An arginine projects from a helix of the plasmid stabilization system protein ParE, the target here, amid a run of basic side chains bordered by hydrophobic and acidic ones. The binder is a nanobody, numbered sequentially along its chain rather than by an antibody scheme. All structures and binding changes described here are computed predictions, not experimental observations.

Target sequence: MNYRIELAATAKADIRETTRWLRDEASQAVADRWLAGLDKAMATLASCPLLCPVAAENDKFDVEIRELLHGRKKNKYRIIFTIRDDQVFILYVRHVVRDEIEPETAP

Starting nanobody: EVQLQASGGGLVQPGGSLRLSCAASGIIFSILDTSWYRQAPGKQREVVATITDGGRTNYQDSVEGRFTISRDMAKNTVYLQMNSLKPEDTAVYFCNALVLGAGVGDYWGQGTQVTVSS

Co-folded model of the target and the binder:
Amino acid sequence: MNYRIELAATAKADIRETTRWLRDEASQAVADRWLAGLDKAMATLASCPLLCPVAAENDKFDVEIRELLHGRKKNKYRIIFTIRDDQVFILYVRHVVRDEIEPETAP
Amino acid sequence: EVQLQASGGGLVQPGGSLRLSCAASGIIFSILDTSWYRQAPGKQREVVATITDGGRTNYQDSVEGRFTISRDMAKNTVYLQMNSLKPEDTAVYFCNALVLGAGVGDYWGQGTQVTVSS
Repeated sequence: MNYRIELAATAKADIRETTRWLRDEASQAVADRWLAGLDKAMATLASCPLLCPVAAENDKFDVEIRELLHGRKKNKYRIIFTIRDDQVFILYVRHVVRDEIEPETAP
Repeated sequence: EVQLQASGGGLVQPGGSLRLSCAASGIIFSILDTSWYRQAPGKQREVVATITDGGRTNYQDSVEGRFTISRDMAKNTVYLQMNSLKPEDTAVYFCNALVLGAGVGDYWGQGTQVTVSS
């Protein structure tokens, strides 16, 4: 059975900030490609989210969190999510060189 | 597939008001935010106001208190209420939507001219 994909407010904020940063600092074309690739990557979680490893910060959260890496080289992002019943909740989309994720940053 | 149609521009005197509309058409699954941008002649396009899917708003400092962005979810339309207009507000105004899901992309409408002249 496929999982339903939901975006948390924190993940939506991450996506908006990154998309705008790429548009402003690189180009509209770069931002468009990143957004399309991210959407496709998130869609893969509908079928096999349990194949993704548990995130390193898992012990800091009240729920199990997992990560999907997206992108390559210096444009790699962590898609941080949790699974509840038939749903995948995407919590964060963060560049891999950022500091560890803390639970209090979720709205 | 997603198309944005901006309207409501025109010529107005300083201190006047205009209401811009941005109507979205096509199959729209998930809009993360909608923004109004403007571009004066010889200048770069700049963001004026943004409204998120959760309803949070953000404004450029020069328009805060004078402009109000709002959204009618049933009509898939975003509005920019522009009050106390000044000559420096003269520009072509563009709407923009950031969409995920079906029809993913960063979409732009055609511009609508706003001219504030005494």

Initially, binder Asp53, Asp33 and Asp106 form salt bridges with target Lys12, Arg20 and Arg23, respectively, while binder Leu98 lies against target Arg16, Thr19 and Leu35. Each step modifies the template, meaning the best design so far, and is compared with it.

The first step combines Leu32 to Ile in CDR1, Thr52 to Ile in CDR2 and Asp106 to Glu in CDR3, and the variant's affinity is estimated to be higher than the template's. Glu106 keeps the salt bridge to target Arg23 and adds one to Arg16, plausibly through its longer reach. Ile52 packs against target Lys12 and Ala13, whereas threonine only grazed Arg16, and Ile32 retains target Lys12 but loses Ile15. The credit cannot be divided, and all three substitutions enter the template.

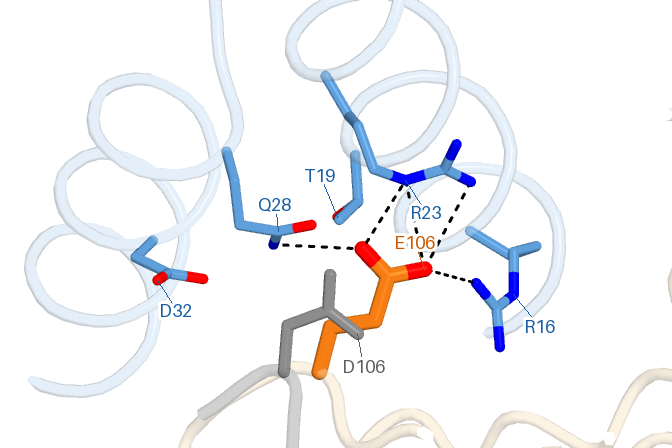
Asp106 to Glu beside target Arg16, Arg23 and Gln28, with the old side chain gray, the new one orange and target residues blue. Only one of the repeated predictions is pictured each time, with dashes for its possible hydrogen bonds; the description keeps to bonds found in a majority of the models.

With Val104 to Lys in CDR3, the nanobody is predicted to bind more loosely. Valine rests on target Leu35, Ala36 and Asp39, whereas lysine finds no lasting partner, despite the nearby acid, and the pose shifts. This patch seems to suit a compact hydrophobic group, so Val104 stays.

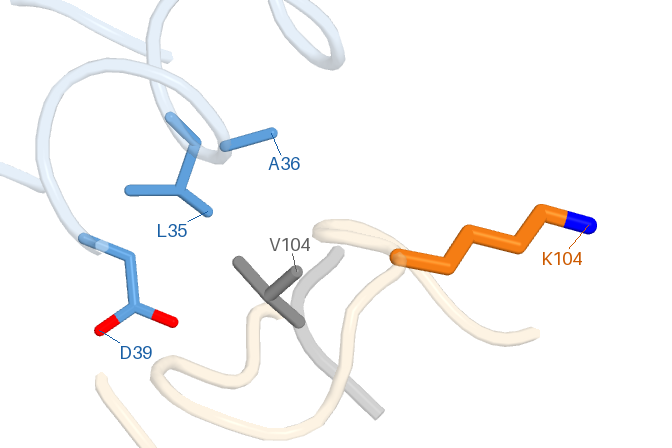
Val104 to Lys, with target Leu35, Ala36 and Asp39.

Asp33 to Glu in CDR1, with Ile52 to Leu and Arg56 to Leu in CDR2, is expected to weaken binding greatly. Glu33 preserves the salt bridge that aspartate now makes with target Arg16, and position 56 is marginal either way. Leu52 gives up the packing on target Lys12 and Ala13, and binder Asp53, Asn96 and Leu98 also lose contacts. Poorer packing may contribute, but no substitution is isolated, and none is kept.

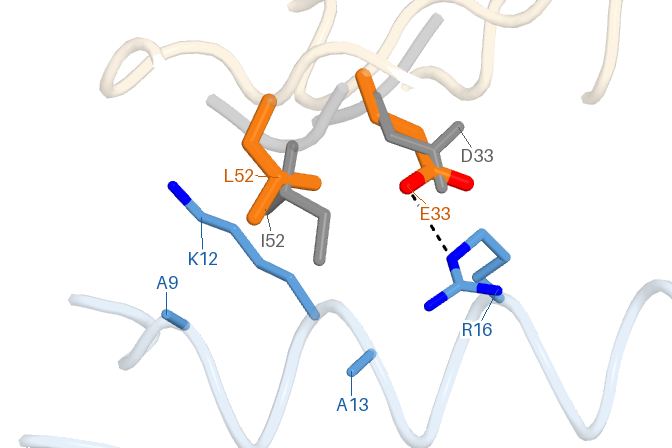
Ile52 to Leu and Asp33 to Glu, with target Ala9, Lys12, Ala13 and Arg16.

A CDR3 variant carrying Leu98 to Arg, Gly101 to Asn and Val104 to Leu is predicted to bind far less strongly, and cannot be placed reliably on the target. In the template, Leu98 and Val104 both touch target Leu35, and the Gly101 backbone hydrogen-bonds to target Asp39. Arginine would bring positive charge close to target Arg16, although any of the three could be responsible. The set is discarded.

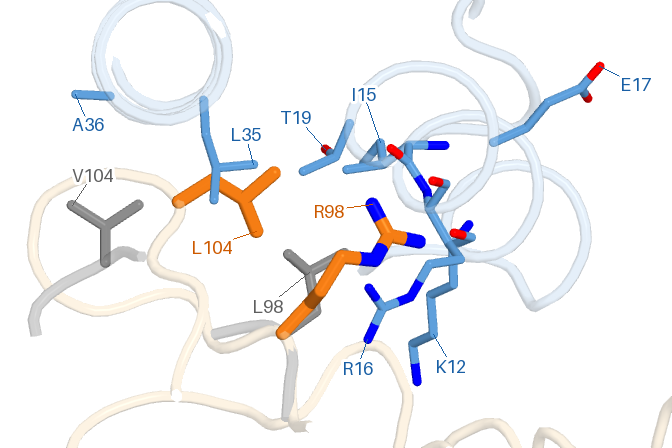
Leu98 to Arg and Val104 to Leu laid onto the earlier pose, near target Arg16, Thr19 and Leu35.

For Asp53 to Asn in CDR2 with Glu106 to Tyr, estimated affinity is close to that of the template. Asn53 lets go of target Lys12, and Tyr106 exchanges the salt bridges to target Arg16 and Arg23 for packing on Ala31, Asp32 and Leu35. The pose shifts, so new packing may offset the lost charge pairs. The template is unchanged.

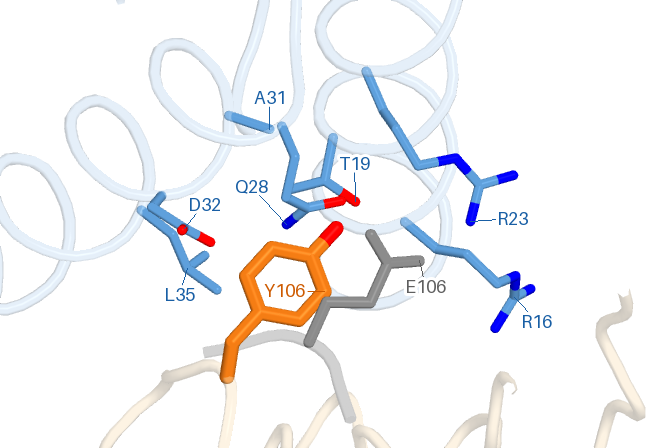
Glu106 to Tyr, with target Arg16, Arg23, Ala31, Asp32 and Leu35.

The sequence containing Glu106 to Val is computed to bind much more loosely, with no dependable pose. Valine cannot reproduce glutamate's bridges to target Arg16 and Arg23, and is presumably too short for the alternative packing that tyrosine finds. Glu106 remains.

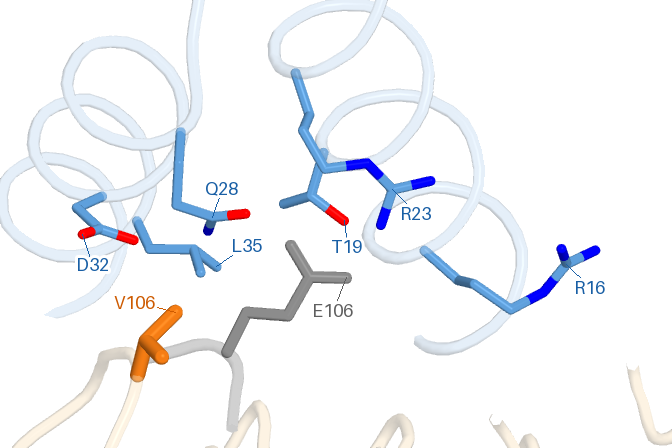
Glu106 to Val, with target Arg16, Arg23 and Gln28.

Asp53 to Ser is predicted to strengthen binding. Aspartate makes a salt bridge and a backbone hydrogen bond with target Lys12, while serine makes just a hydrogen bond. The contacts alone do not explain the gain, though a small hydroxyl may cost less to shield from water than a carboxylate. Ser53 is carried forward.

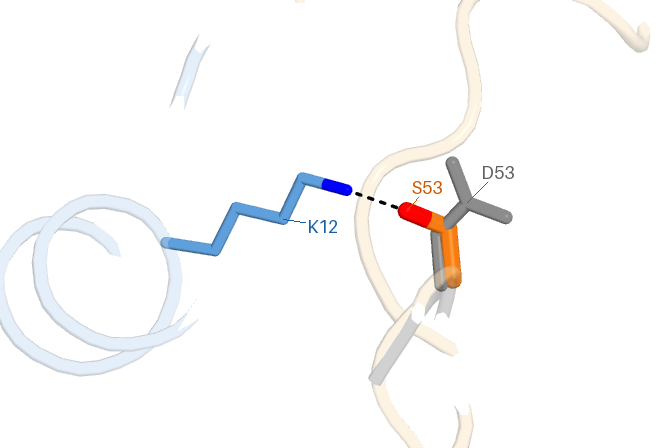
Asp53 to Ser beside target Lys12.

The Asp33 to Ser variant is expected to bind far less strongly, and its placement is uncertain. Aspartate both packs against target Arg16 and pairs with its charge. Serine is shorter and neutral, and losing that pairing is the likely cause. Asp33 is retained.

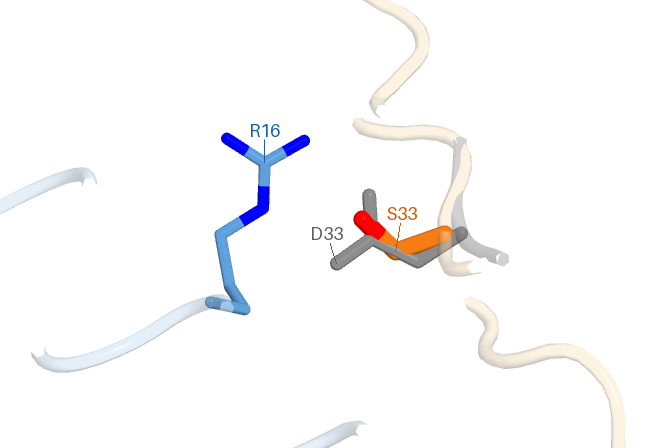
Asp33 to Ser laid onto the earlier pose, beside target Arg16.

Gly54 to Glu in CDR2 together with Leu98 to Ile gives a higher estimated affinity than the template. Where glycine only brushed target Lys12, glutamate packs against it and forms a salt bridge. Ile98 keeps target Arg16, Thr19 and Leu35 but releases Ile15. Binder Ser35 and Thr50 gain hydrogen bonds to target Arg20, while binder Asn96 and Glu106 lose their links to Arg16. Both substitutions join the template, their separate effects unresolved by this step.

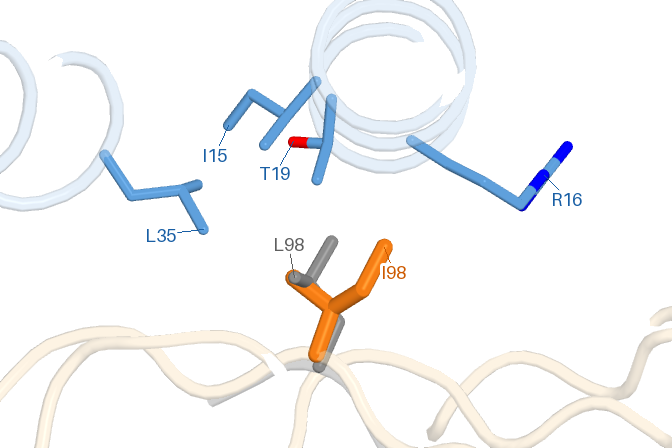
Leu98 to Ile, with target Ile15, Arg16, Thr19 and Leu35.

The sequence with Leu100 to Ser and Glu106 to Gln, both in CDR3, is modelled as binding far more loosely, without a credible pose. Serine would forfeit leucine's hydrophobic contact with target Leu35, and glutamine keeps glutamate's shape but not the charge that pairs with target Arg23. Either loss could matter, and neither substitution is adopted.

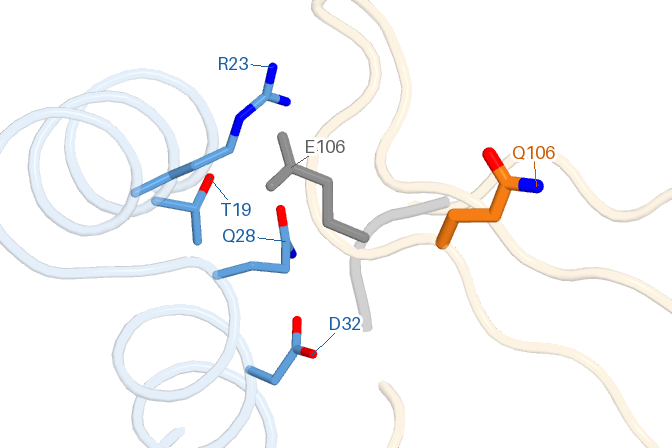
Glu106 to Gln, with target Thr19, Arg23, Gln28 and Asp32.

Combining Ser35 to Phe in CDR1, Glu54 to Ser and Asn96 to Val in CDR3 is expected to weaken binding sharply, and leaves the pose undetermined. The set removes the hydroxyl bonded to target Arg20 and the acid paired with target Lys12, and puts a nonpolar group at the edge of target Arg23. Less polarity plausibly suits this basic surface poorly, and the template stands.

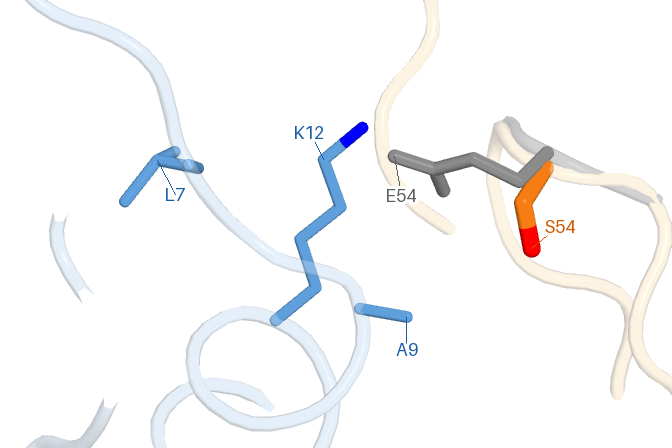
Glu54 to Ser laid onto the earlier pose, with target Leu7, Ala9 and Lys12.

The reversion Ile98 to Leu is predicted to bind less strongly. Leucine recovers the contact with target Ile15, but binder Ser35 and Thr50 lose their hydrogen bonds to target Arg20, and Thr50 no longer packs on Arg16. This isolates a benefit of isoleucine, whose branching may seat the neighbouring polar groups better. Ile98 stays.

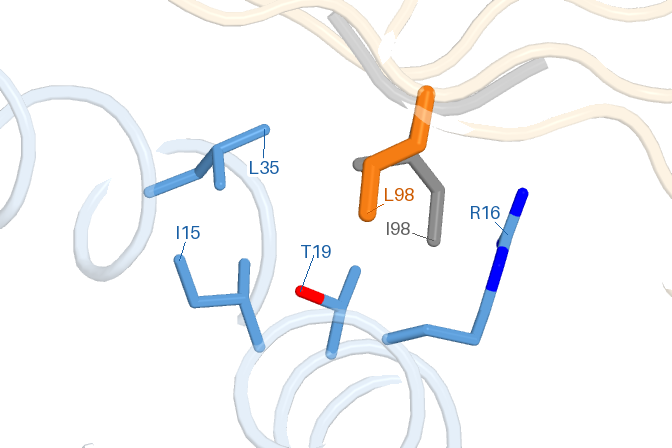
Ile98 to Leu, with target Ile15, Arg16, Thr19 and Leu35.

The affinity of the Asp33 to Gln variant is estimated to be lower than the template's. The salt bridge with target Arg16 disappears and the nanobody adopts a different pose, with Gln33 against target Arg4 and Ile5. As with serine, a neutral side chain seems unable to anchor the original arrangement, and the substitution is dropped.

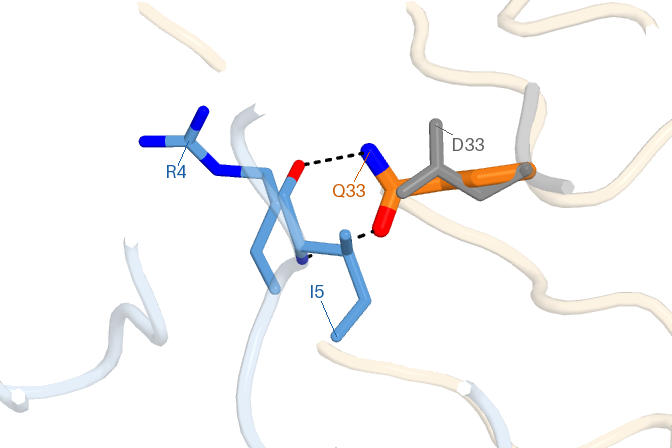
Asp33 to Gln, with the old binder laid onto the new pose, beside target Arg4 and Ile5.

With Ser53 to Gly, predicted binding is much looser. The hydrogen bond to target Lys12 dwindles to a glancing contact, and neighbouring binder Glu54 stops packing on that lysine. Glycine may also make CDR2 too flexible, so serine's advantage over aspartate is unlikely to be smallness alone. Ser53 is kept.

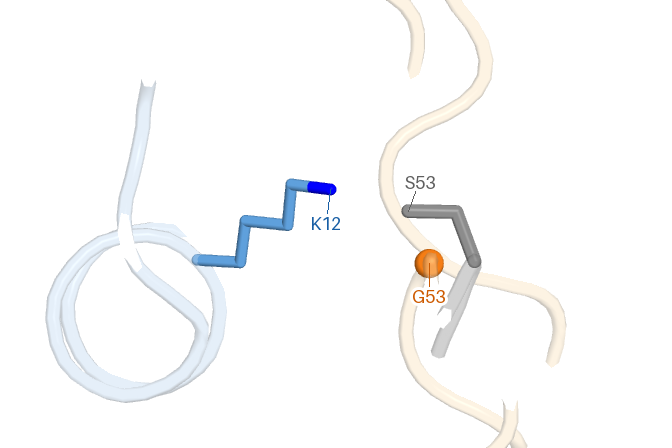
Ser53 to Gly beside target Lys12.

Asn96 to Asp with Gly105 to Ile, both in CDR3, is computed to weaken binding severely, and no reliable pose emerges. The original residues only skim the target, Asn96 at Arg23 and Gly105 at Asp32 and Leu35, so lost contacts explain little. Isoleucine might crowd the interface or distort the loop, but it is not tested alone. The pair is set aside.

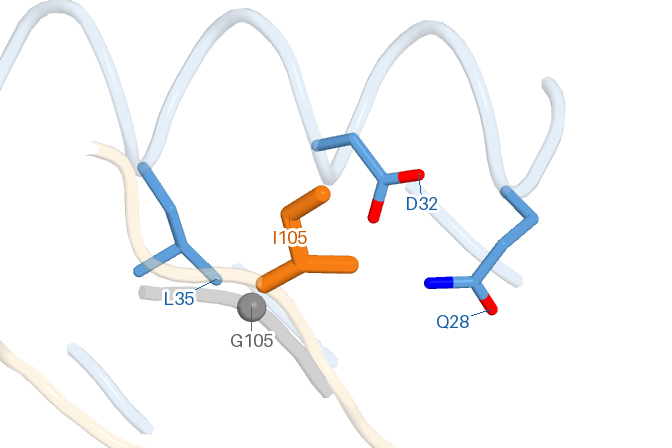
Gly105 to Ile, with target Gln28, Asp32 and Leu35.

The CDR1 variant with Ile32 to Phe and Ser35 to Leu is modelled as binding much less strongly. In an altered pose, Phe32 lies on target Leu35 instead of Lys12 and Ile15, and the leucine replacing serine has no stable partner, forfeiting the hydrogen bond to target Arg20. Added bulk and lost polarity are both plausible causes, and neither substitution is retained.

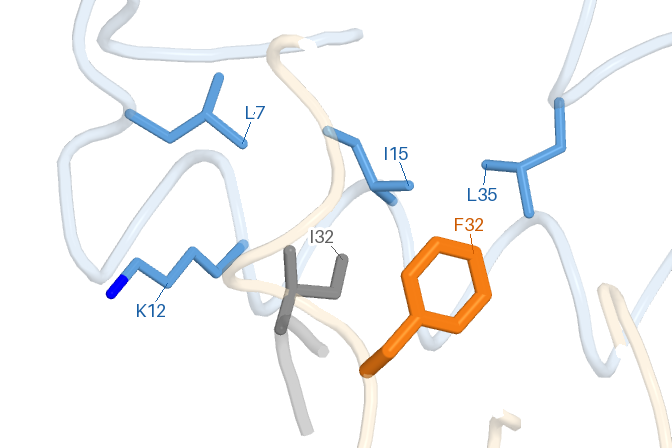
Ile32 to Phe, with target Leu7, Lys12, Ile15 and Leu35.

For Ile98 to Lys, estimated affinity is far below the template's, and the pose is unresolved. Isoleucine covers target Thr19 and Leu35 alongside Arg16. Lysine would set a positive charge on that largely nonpolar patch next to an arginine, a mismatch consistent with the earlier Arg98 variant. Ile98 remains.

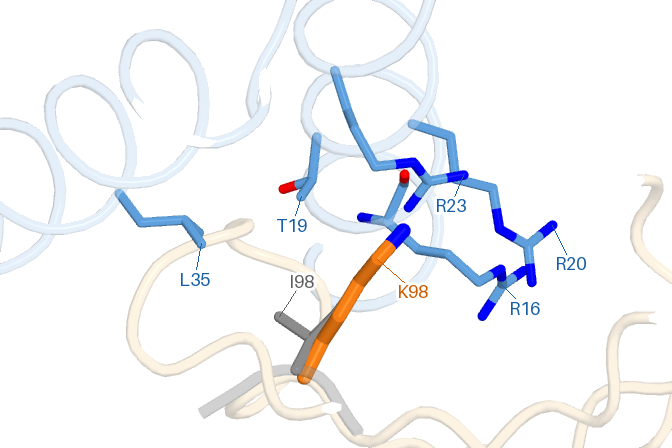
Ile98 to Lys laid onto the earlier pose, with target Arg16, Thr19, Arg20 and Leu35.

Asp33 to Ser, now on the template containing Glu54 and Ile98, is again predicted to bind far more loosely, with no trustworthy pose. Those additions apparently cannot make up for the missing salt bridge to target Arg16, and Asp33 stays.

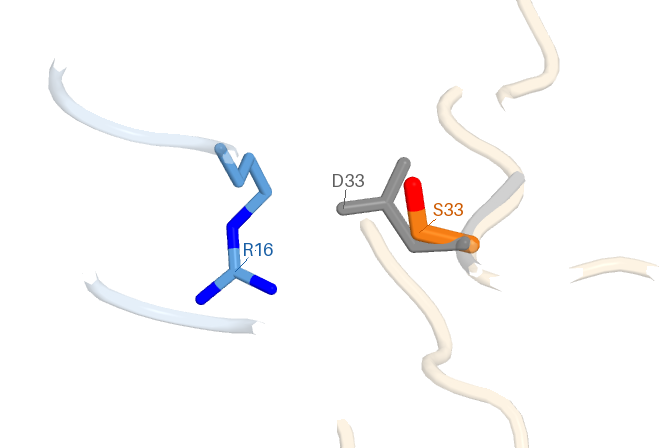
Asp33 to Ser laid onto the earlier pose, next to target Arg16.

Ser35 to Glu is expected to strengthen binding. Serine offers a hydrogen bond to target Arg20, whereas glutamate forms salt bridges with both Arg16 and Arg20 and packs along Arg16. Binder Asn96 and Glu106 regain their links to target Arg16, although Thr50 loses its contacts with both arginines and Leu100 leaves target Leu35. A long acidic side chain appears well matched to the paired positive charges, and Glu35 is adopted.

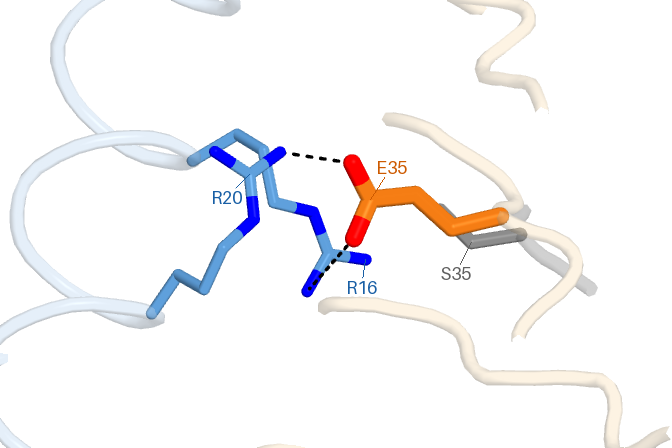
Ser35 to Glu, with target Arg16 and Arg20.

The resulting design is the best overall, with a confidently modelled interface and much stronger predicted binding than the start. It carries Leu32 to Ile, Ser35 to Glu, Thr52 to Ile, Asp53 to Ser, Gly54 to Glu, Leu98 to Ile and Asp106 to Glu.

Final nanobody: EVQLQASGGGLVQPGGSLRLSCAASGIIFSIIDTEWYRQAPGKQREVVATIISEGRTNYQDSVEGRFTISRDMAKNTVYLQMNSLKPEDTAVYFCNAIVLGAGVGEYWGQGTQVTVSS

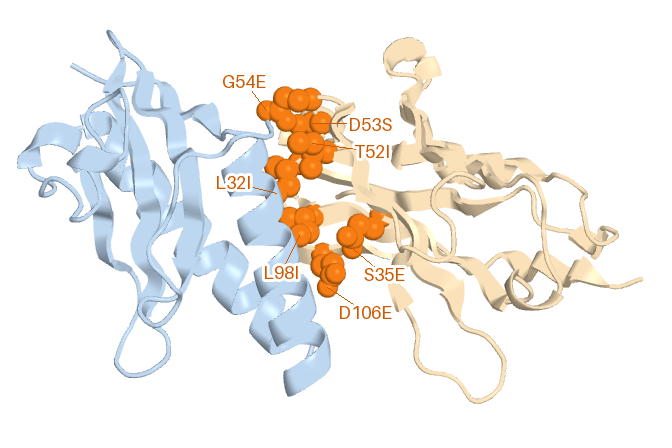
The final complex, with the target pale blue, the binder pale orange and side chains that differ from the start as orange spheres.

The predictions favor a binder that meets ParE's basic helix with well-placed acids: Asp33 at target Arg16, Glu35 at Arg16 and Arg20, and Glu106 at Arg16 and Arg23. At target Lys12 they favor the hydroxyl of binder Ser53, with Glu54 supplying the charge. The surface around target Thr19, Leu35 and Ala36 suits compact, branched hydrophobic residues, namely binder Ile98 and Val104. The predictions disfavor lysine at binder position 98 or 104, serine or glutamine at 33, glycine at 53 and valine at 106. Bulky hydrophobic residues at binder position 35 also fare poorly, though that evidence comes only from combined substitutions.